Mutations at the interface between a nanobody and an RlpA-like protein

The target was an RlpA-like double-psi beta-barrel domain-containing protein from an unclassified Streptomyces.

Target sequence: MHHGKATFYTDAGTGACGKPLDAATQRIVAVAQKWWTTANPNRDPLCHTKVRVTYRGRSITVPVRDKCWGCAPNAIDLGAPAFAKLGNPAQGVLKGVKWKFVR

Starting nanobody, numbered sequentially along its chain: QVQLQESGGGLVQPGGSLRLSCTASESISSLGAVGWYRQISGKERELVARIYIALDILDYSDSVKGRFTITRDNTKNTVYLQMNSLKRGDTAVYYCNARKRRDGGYYFIWGQGTQVTVSS

Predicted complex (target, then binder):
């Protein structure tokens, strides 16, 4: 179980797993570079992994699809629709989220 | 490599206004988000305002809502922060920040910072 903060993003393009993504419309998550174990992220085991995020009693599970090169280890960056299930987008940042890899 | 250049900081009296500018070395349309963070002395860097480029979503911290306005000018590759009704508590170094997408993910770009001092 990790403790950190959650933000959201809206990028579209080729994700770390080699497939198109659109964070503005998809429930996905980017995790910090620390967690990635392969030089080519397309083949990383994380691309078959999900993250369960809990914030103030609300939980979602979303697939890992992207890599954040500059994020702190326990920070996660959610596609905008995923963030909206946990908190108000106007907050921009949810502090004190709990999360773990699942599957 | 994208570079960000801030300008517009300075000394202002409480109640006054300043406009910060952040010019990118490439088109801001190619960036995921552009915005402003600040570091108040003795505190961690915090979000002030941000534009998510793809959806044109504006994101303000609660402490600046109604007083600060973030805008952009794509033809000048510049993002602005209009700061009105400034308070002594707004004194900080203000940093431009951008998100750049690359194969295999994305990373953050930071400017050098510009000092804003609110004092009488």
């Amino acid at each position: 179980m990790h403790h950190g903060k959650a933000t959201f993003y809206t990028d579209a393009g080729t994700g770390a797993c080699g497939k198109p993504l659109d964070a503005a419309t998809q429930r996905i998550v980017a995790v910090a570079q620390k967690w990635w174990t392969t030089a080519n992220p397309n083949r990383d085991p994380l691309c078959h992994t999900k993250v369960r995020v809990t914030y103030r009693g609300r939980s979602i599970t979303v697939p890992v699809r992207d890599k954040c090169w500059g994020c702190a280890p326990n920070a996660i960056d959610l596609g905008a629709p995923a963030f909206a299930k946990l908190g108000n987008p106007a907050q921009g940042v949810l502090k004190g989220v709990k999360w773990k890899f699942v599957r | 490599q994208v570079q960000l250049q801030e300008s517009g900081g300075g000394l202002v009296q409480p109640g006054g206004s300043l406009r910060l500018s952040c010019t990118a070395s490439e088109s801001i349309s190619s960036l995921g988000a552009v915005g402003w963070y600040r570091q108040i002395s003795g505190k961690e860097r915090e979000l002030v305002a941000r534009i998510y480029i793809a959806l044109d979503i504006l994101d303000y911290s609660d402490s600046v809502k109604g007083r600060f306005t973030i805008t952009r000018d794509n033809t000048k590759n510049t993002v602005y922060l209009q700061m009105n009704s400034l308070k002594r508590g707004d004194t900080a170094v203000y940093y431009c920040n951008a998100r750049k997408r690359r194969d295999g993910g994305y990373y953050f770009i930071w400017g050098q910072g510009t000092q804003v001092t609110v004092s009488s």

All structures and outcomes were computed rather than measured, each effect reflecting a model's assessment of the predicted interface.

1. The first round combined Arg50→Pro in the binder's CDR2 with Tyr106→Lys in CDR3. Arg50 had grazed target Gly92. Tyr106 had packed against target Tyr9, Ala30, Asp66, Cys68 and Asp77, hydrogen-bonded to Asp77, and paired its backbone with those of Lys67 and Trp69. Introducing these mutations sharply lowered predicted affinity, and the starting design remained the running best. The model could not place the variant reliably. Lysine probably could not replace the aromatic packing, although proline may also have distorted the binder.

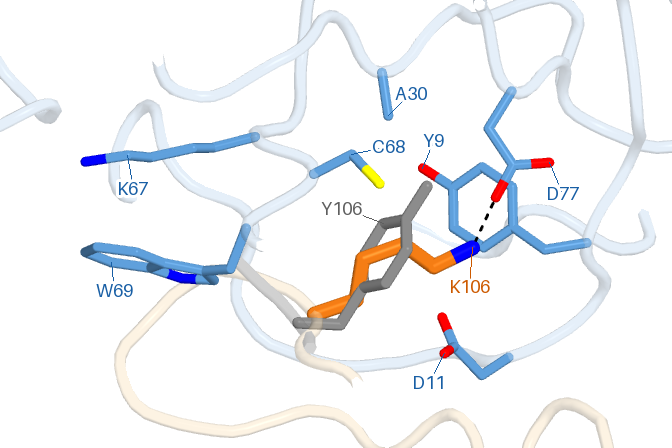
Tyr106→Lys is shown with the old side chain gray, the new one orange, and target residues including Tyr9, Cys68 and Asp77 blue. Each close-up shows one of several predicted models, with close polar atoms joined by dashes; the text goes by what most predictions agree on, which may be fewer bonds.

2. Arg101→Leu and Phe108→Gln both altered CDR3. Arg101 had formed salt bridges with target Asp11 and Asp66 and a hydrogen bond to the Thr14 backbone, while Phe108 had covered target Cys68, Gly70 and Cys71. With these mutations, the binder was predicted to hold the target far less firmly. No dependable binding mode emerged. Removing a charge beside two carboxylates and making a hydrophobic contact polar were both plausible causes.

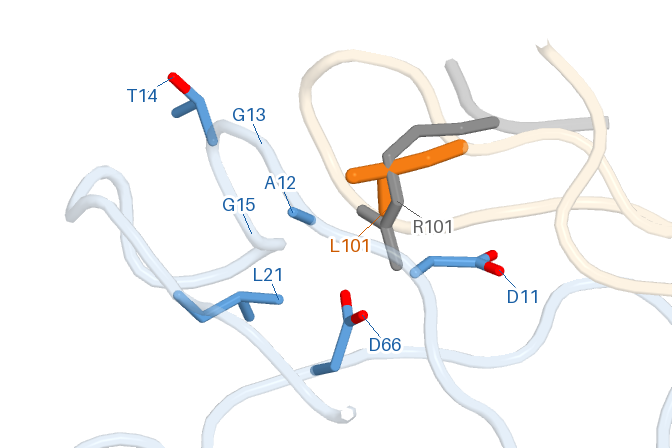
Arg101→Leu is shown with target Asp11, Thr14 and Asp66.

3. Tyr106→Asn and Phe108→Tyr changed the two rings that met target Cys68. The variant was expected to be much less able to bind, and its position on the target was uncertain. Asparagine was probably too small to fill the tyrosine's place, while the effect of the added hydroxyl at 108 could not be separated.

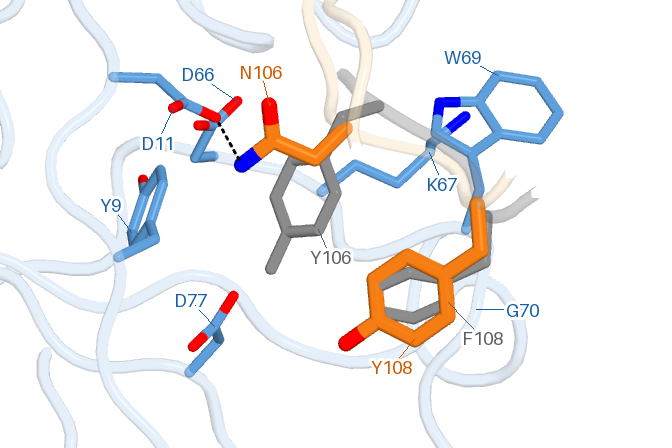
Tyr106→Asn and Phe108→Tyr are shown with target Tyr9, Trp69, Gly70 and Asp77.

4. Tyr52→Met in CDR2 accompanied Gly104→Leu in CDR3. Tyr52 had lain against target Phe8, Tyr9 and Thr10, hydrogen-bonding to the Phe8 backbone. Gly104 had brushed target Ala16, Pro41, Lys67 and Trp69. Against the running best, the pair won on predicted binding and was carried forward. Met52 retained only the Phe8 packing, binder Arg50 took over hydrogen bonding to that backbone, and Leu104 rested on target Pro41. These gains may have outweighed the loss of the ring.

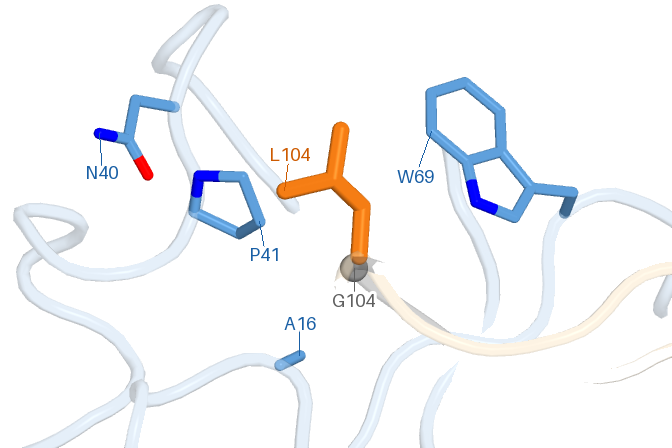
Gly104→Leu is shown with target Ala16, Asn40, Pro41 and Trp69.

5. Ala33→Pro changed a CDR1 residue with no persistent target contact, and Leu104→Asn replaced the side chain on target Pro41. In the modelled complex this was an affinity-reducing change, and it was dropped. Pro33 only skimmed target Tyr9 and Thr10, while Asn104 packed against target Ala16 and made a backbone hydrogen bond with it. The cost may have arisen elsewhere, as binder Arg99 lost a salt bridge to target Asp11 and binder Tyr106 lost packing against target Lys67.

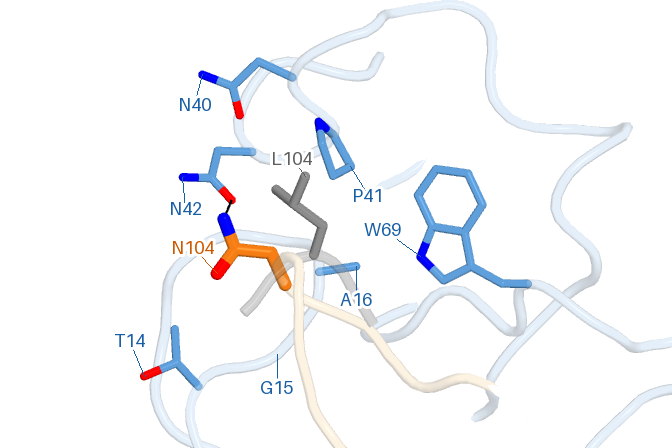
Leu104→Asn is shown with target Ala16, Pro41 and Asn42.

6. Met52→Trp was paired with Leu104→Asn, at positions touching target Phe8 and Pro41, respectively. The model suggested enhanced recognition, and the variant became the running best. Trp52 spread over target Tyr9, Thr10 and Asp11, and Asn104 stayed on Pro41, although binder Arg50 and Arg99 gave up contacts. The broad indole was the likelier source of the gain, since Asn104 had also appeared in a losing pair, but neither mutation was tested alone.

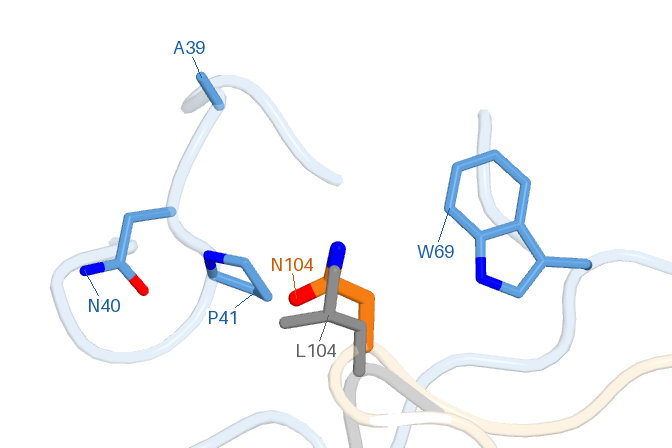
Leu104→Asn is shown with target Ala39, Asn40, Pro41 and Trp69.

7. Gly32→Asp came with Phe108→Gln. Gly32 had lightly touched target Asp11, and Phe108 had lain over target Cys68, Gly70 and Cys71. Introducing the pair greatly lowered computed affinity and left no trustworthy pose. A second loss involving Gln108 suggested a need for the ring, though Asp32 might also have repelled target Asp11.

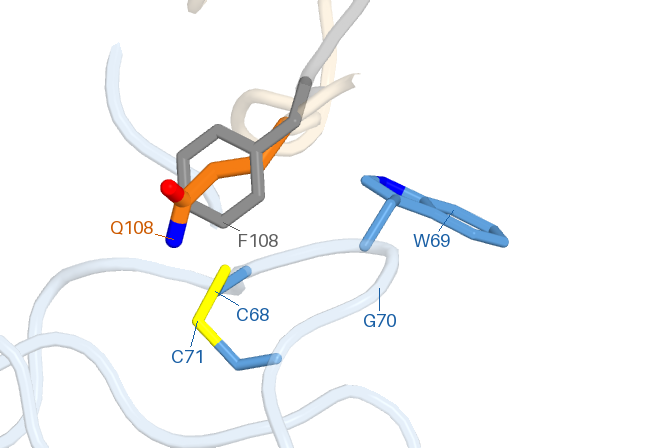
Phe108→Gln is shown with target Cys68, Trp69, Gly70 and Cys71.

8. Gly105→Gln and Tyr107→Val flanked binder Tyr106. Gly105 had made faint contact with target Ala16, Asp66, Lys67 and Trp69, and Tyr107 had leaned on that tryptophan. With both mutations, the binder was expected to hold the target much less firmly. The complex could not be modelled with confidence. Glutamine may have crowded the loop, and valine offered the indole little surface.

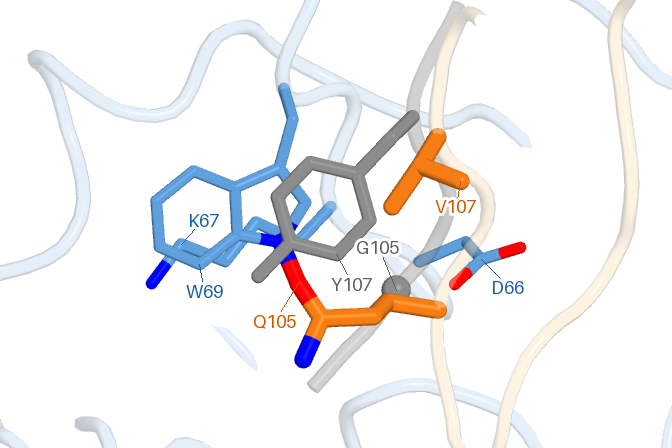
Gly105→Gln and Tyr107→Val are shown with target Asp66, Lys67 and Trp69.

9. Asp59→Ser altered a CDR2 contact with target Phe8, and Phe108→Pro replaced the ring over target Cys68 and Cys71. The variant was predicted to be far less able to bind. Ser59 hydrogen-bonded to the backbone of target Pro89, and binder Leu47 reached target Gly92 and Val93. Pro108, however, met target Trp69 and Gly70 and neither cysteine, a loss that probably outweighed those additions.

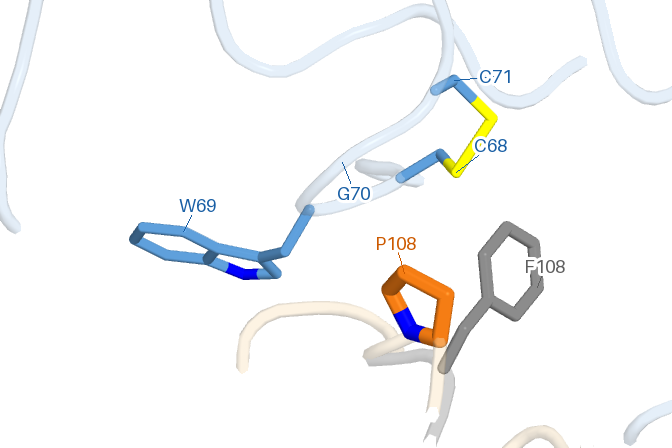
Phe108→Pro is shown with target Cys68, Trp69, Gly70 and Cys71.

10. Ile57→Val shortened a side chain that grazed target Thr10, and Tyr107→Phe removed the hydroxyl from the ring on target Trp69. Against the running best, the pair lost on predicted binding. Val57 made no lasting contact, Phe107 still met Trp69, and binder Trp52 no longer packed against target Asp11. These small differences did not clearly explain the result.

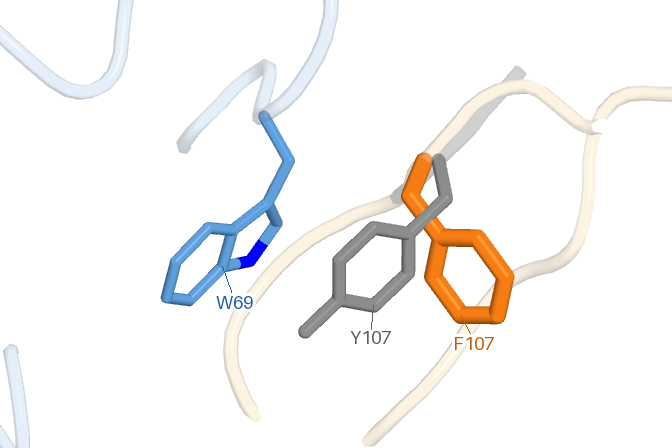
Tyr107→Phe is shown with target Trp69.

11. Asn104→Leu and Tyr107→Leu changed the residues resting on target Pro41 and Trp69, respectively. This was computed to be a strongly affinity-reducing change. Leu104 preserved the Pro41 contact, but Leu107 scarcely reached Trp69. Lost aromatic packing seemed the likelier cause, as Leu104 had been accommodated in round 4.

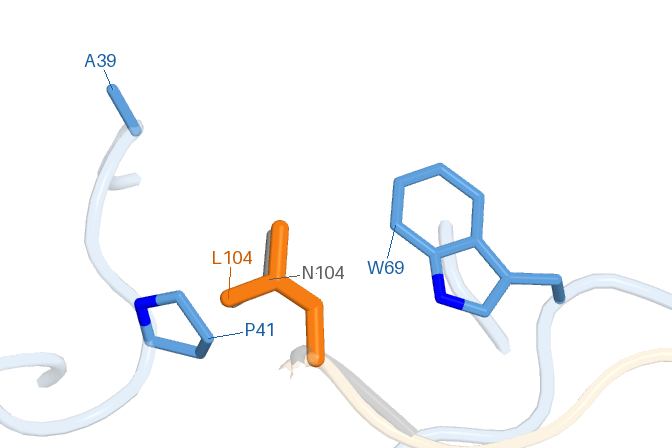
Asn104→Leu is shown with target Ala39, Pro41 and Trp69.

12. Arg50→Tyr was combined with Tyr106→His. Arg50 had been in marginal contact with target Phe8, whereas Tyr106 had nestled among target Tyr9, Ala30 and Asp66 to Cys68, hydrogen-bonded to Asp77. The model suggested severely hindered recognition and gave no reliable placement. Histidine, although aromatic, was perhaps too short to reach Asp77, and a ring at 50 may have added to the cost.

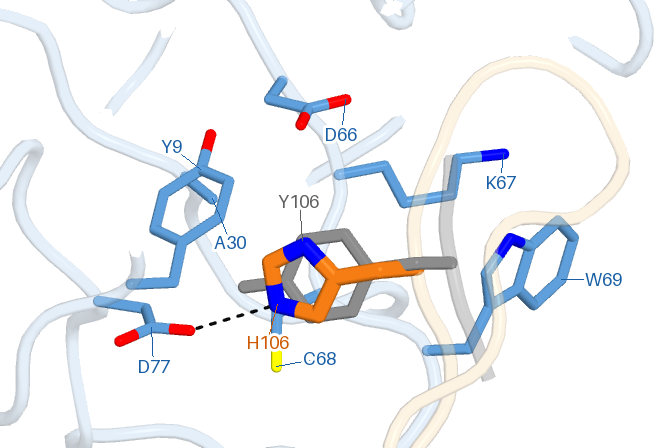
Tyr106→His is shown with target Tyr9, Ala30, Cys68 and Asp77.

13. Asp59→Leu and Arg101→Phe replaced the residue on target Phe8 and the one bridging target Asp11 and Asp66. Introducing them lowered predicted affinity. Leu59 met target Gly92, and Phe101 lay along target Asp11 to Gly15 and against Leu21. This packing may have partly offset the missing salt bridges, since the loss was milder than with the pair containing Leu101.

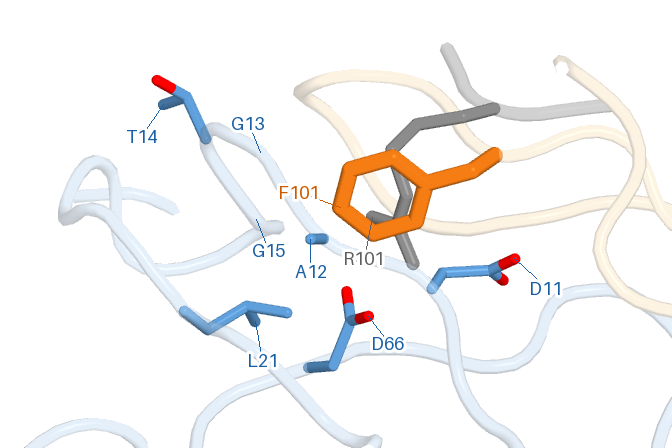
Arg101→Phe is shown with target Asp11 to Gly15, Leu21 and Asp66.

14. Leu55→Phe accompanied Arg99→Tyr. Leu55 had skimmed target Thr10 and Ala24, and Arg99, in CDR3, had formed a salt bridge with target Asp77. With these mutations, the modelled binder held the target far less firmly. Its pose was unresolved. Tyrosine's inability to form the ion pair was a likely cause, though added bulk at 55 could have contributed.

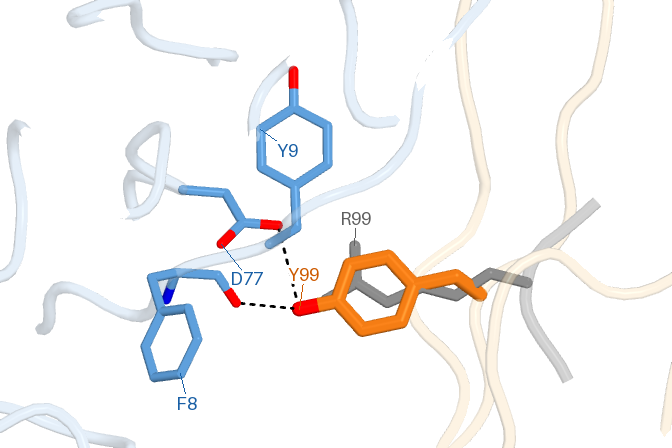
Arg99→Tyr is shown with target Phe8, Tyr9 and Asp77.

15. Arg99→Lys and Tyr107→Ser altered the partners of target Asp77 and Trp69. The variant was expected to be much less able to bind. Lys99 kept the salt bridge and met target Tyr9, and Ser107 still touched Trp69, but binder Tyr106 and Phe108 lost packing against target Lys67 and Cys71, respectively. The ring at 107 may therefore have helped to seat its neighbours.

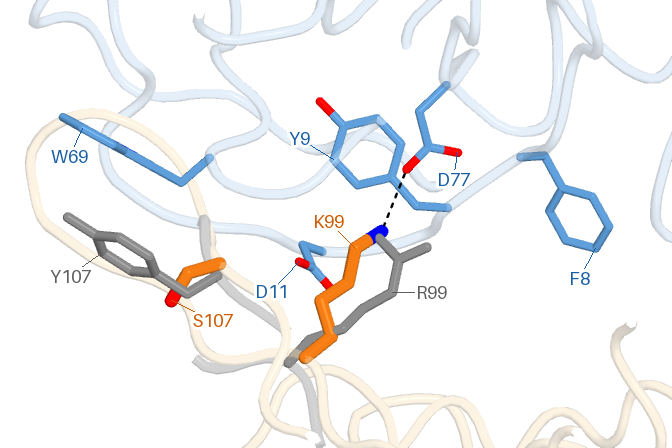
Arg99→Lys and Tyr107→Ser are shown with target Tyr9, Trp69 and Asp77.

16. Arg99→Asn and Tyr107→Phe changed the same partners of target Asp77 and Trp69. Against the running best, they lost heavily on predicted binding, and no convincing complex emerged. Phe107 had been part of a milder loss in round 10, which pointed tentatively to the missing charge and reach at 99.

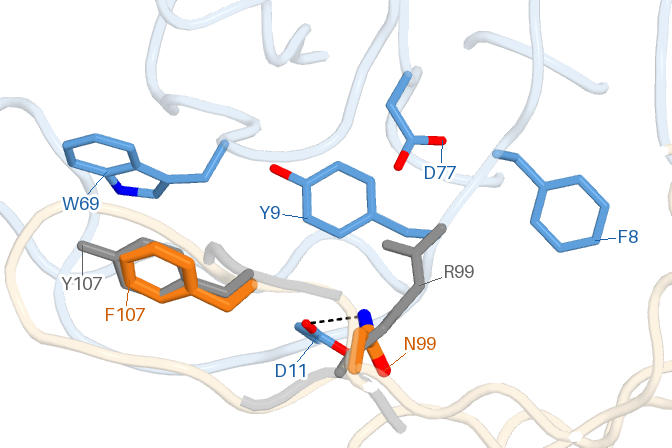
Arg99→Asn and Tyr107→Phe are shown with target Tyr9, Trp69 and Asp77.

17. Ala33→Pro was paired with Asp59→Met. Ala33 had lacked a stable contact, and Asp59 had rested on target Phe8. This was predicted to be an affinity-enhancing change, and both mutations were kept. Pro33 packed against target Tyr9 and Met59 against target Ala90. Binder Trp52 exchanged target Tyr9 and Asp11 for Phe8 and Gly92, hydrogen-bonding to the Phe8 backbone. Nonpolar side chains plausibly suited this surface, although Pro33 and Leu59 had each appeared in losing pairs, so context probably mattered.

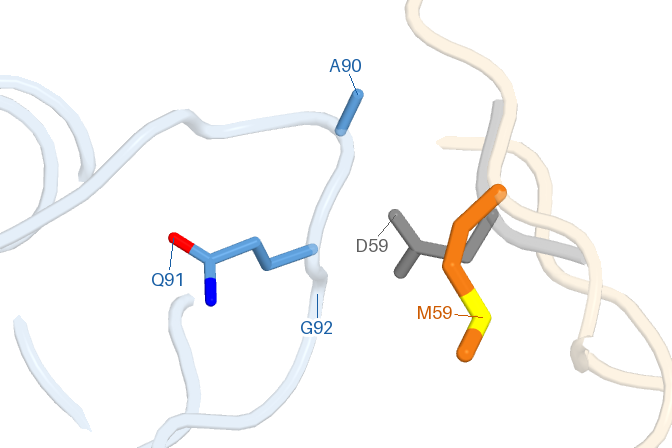
Asp59→Met is shown with target Ala90, Gln91 and Gly92, with the old binder laid onto the new pose.

18. Asn104→Lys came with Gly105→Arg. In the running best, Asn104 had packed against target Ala16 and hydrogen-bonded to Asn42, while Gly105 had brushed target Asp66, Lys67 and Trp69. The model suggested greatly hindered recognition, and the pair was dropped. Lys104 kept a bond to Asn42 and met target Thr14 and Gly15, and Arg105 lay on Trp69. Binder Tyr106 gained contact with Trp69 but left target Tyr9 and Ala30, suggesting that the long side chains had pulled it from its seat.

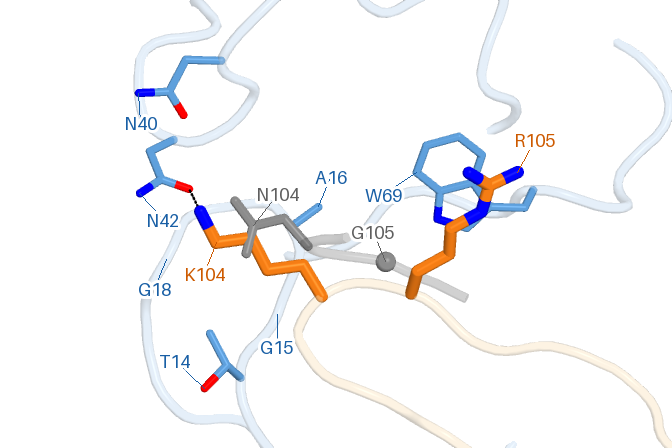
Asn104→Lys and Gly105→Arg are shown with target Thr14, Gly15, Asn42 and Trp69.

The overall best design came from round 17 and was predicted to bind far better than the start. It carried Ala33→Pro, Tyr52→Trp, Asp59→Met and Gly104→Asn.

Final sequence: QVQLQESGGGLVQPGGSLRLSCTASESISSLGPVGWYRQISGKERELVARIWIALDILMYSDSVKGRFTITRDNTKNTVYLQMNSLKRGDTAVYYCNARKRRDNGYYFIWGQGTQVTVSS

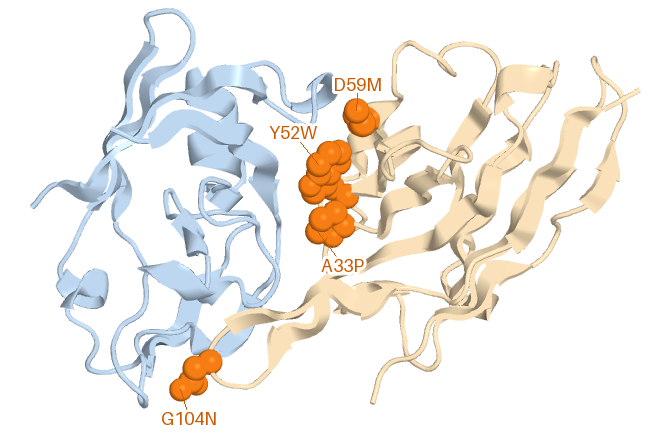
The final complex is shown with the target pale blue, the binder pale orange, and the side chains that differ from the start as orange spheres.

Because mutations came in pairs, the preferences at single positions remained inferences. The predictions favored an interface carried by the binder's CDR3, with Tyr106 seated among target Tyr9, Ala30, Cys68 and Asp77, Tyr107 on target Trp69, and Phe108 over target Cys68, Gly70 and Cys71. They also favored positive charges facing the target's carboxylates, with binder Arg99 at Asp77 and binder Arg101 at Asp11 and Asp66.

Predicted gains came around this core, in binders with a broad aromatic at 52 near target Phe8 and Thr10, proline at 33 against target Tyr9, methionine at 59 against target Ala90, and asparagine or leucine at 104. The predictions disfavored variants that shrank the binder's rings at 106 to 108, removed the charge at 99 or 101, or put a long side chain in place of Gly105, even when new contacts formed elsewhere.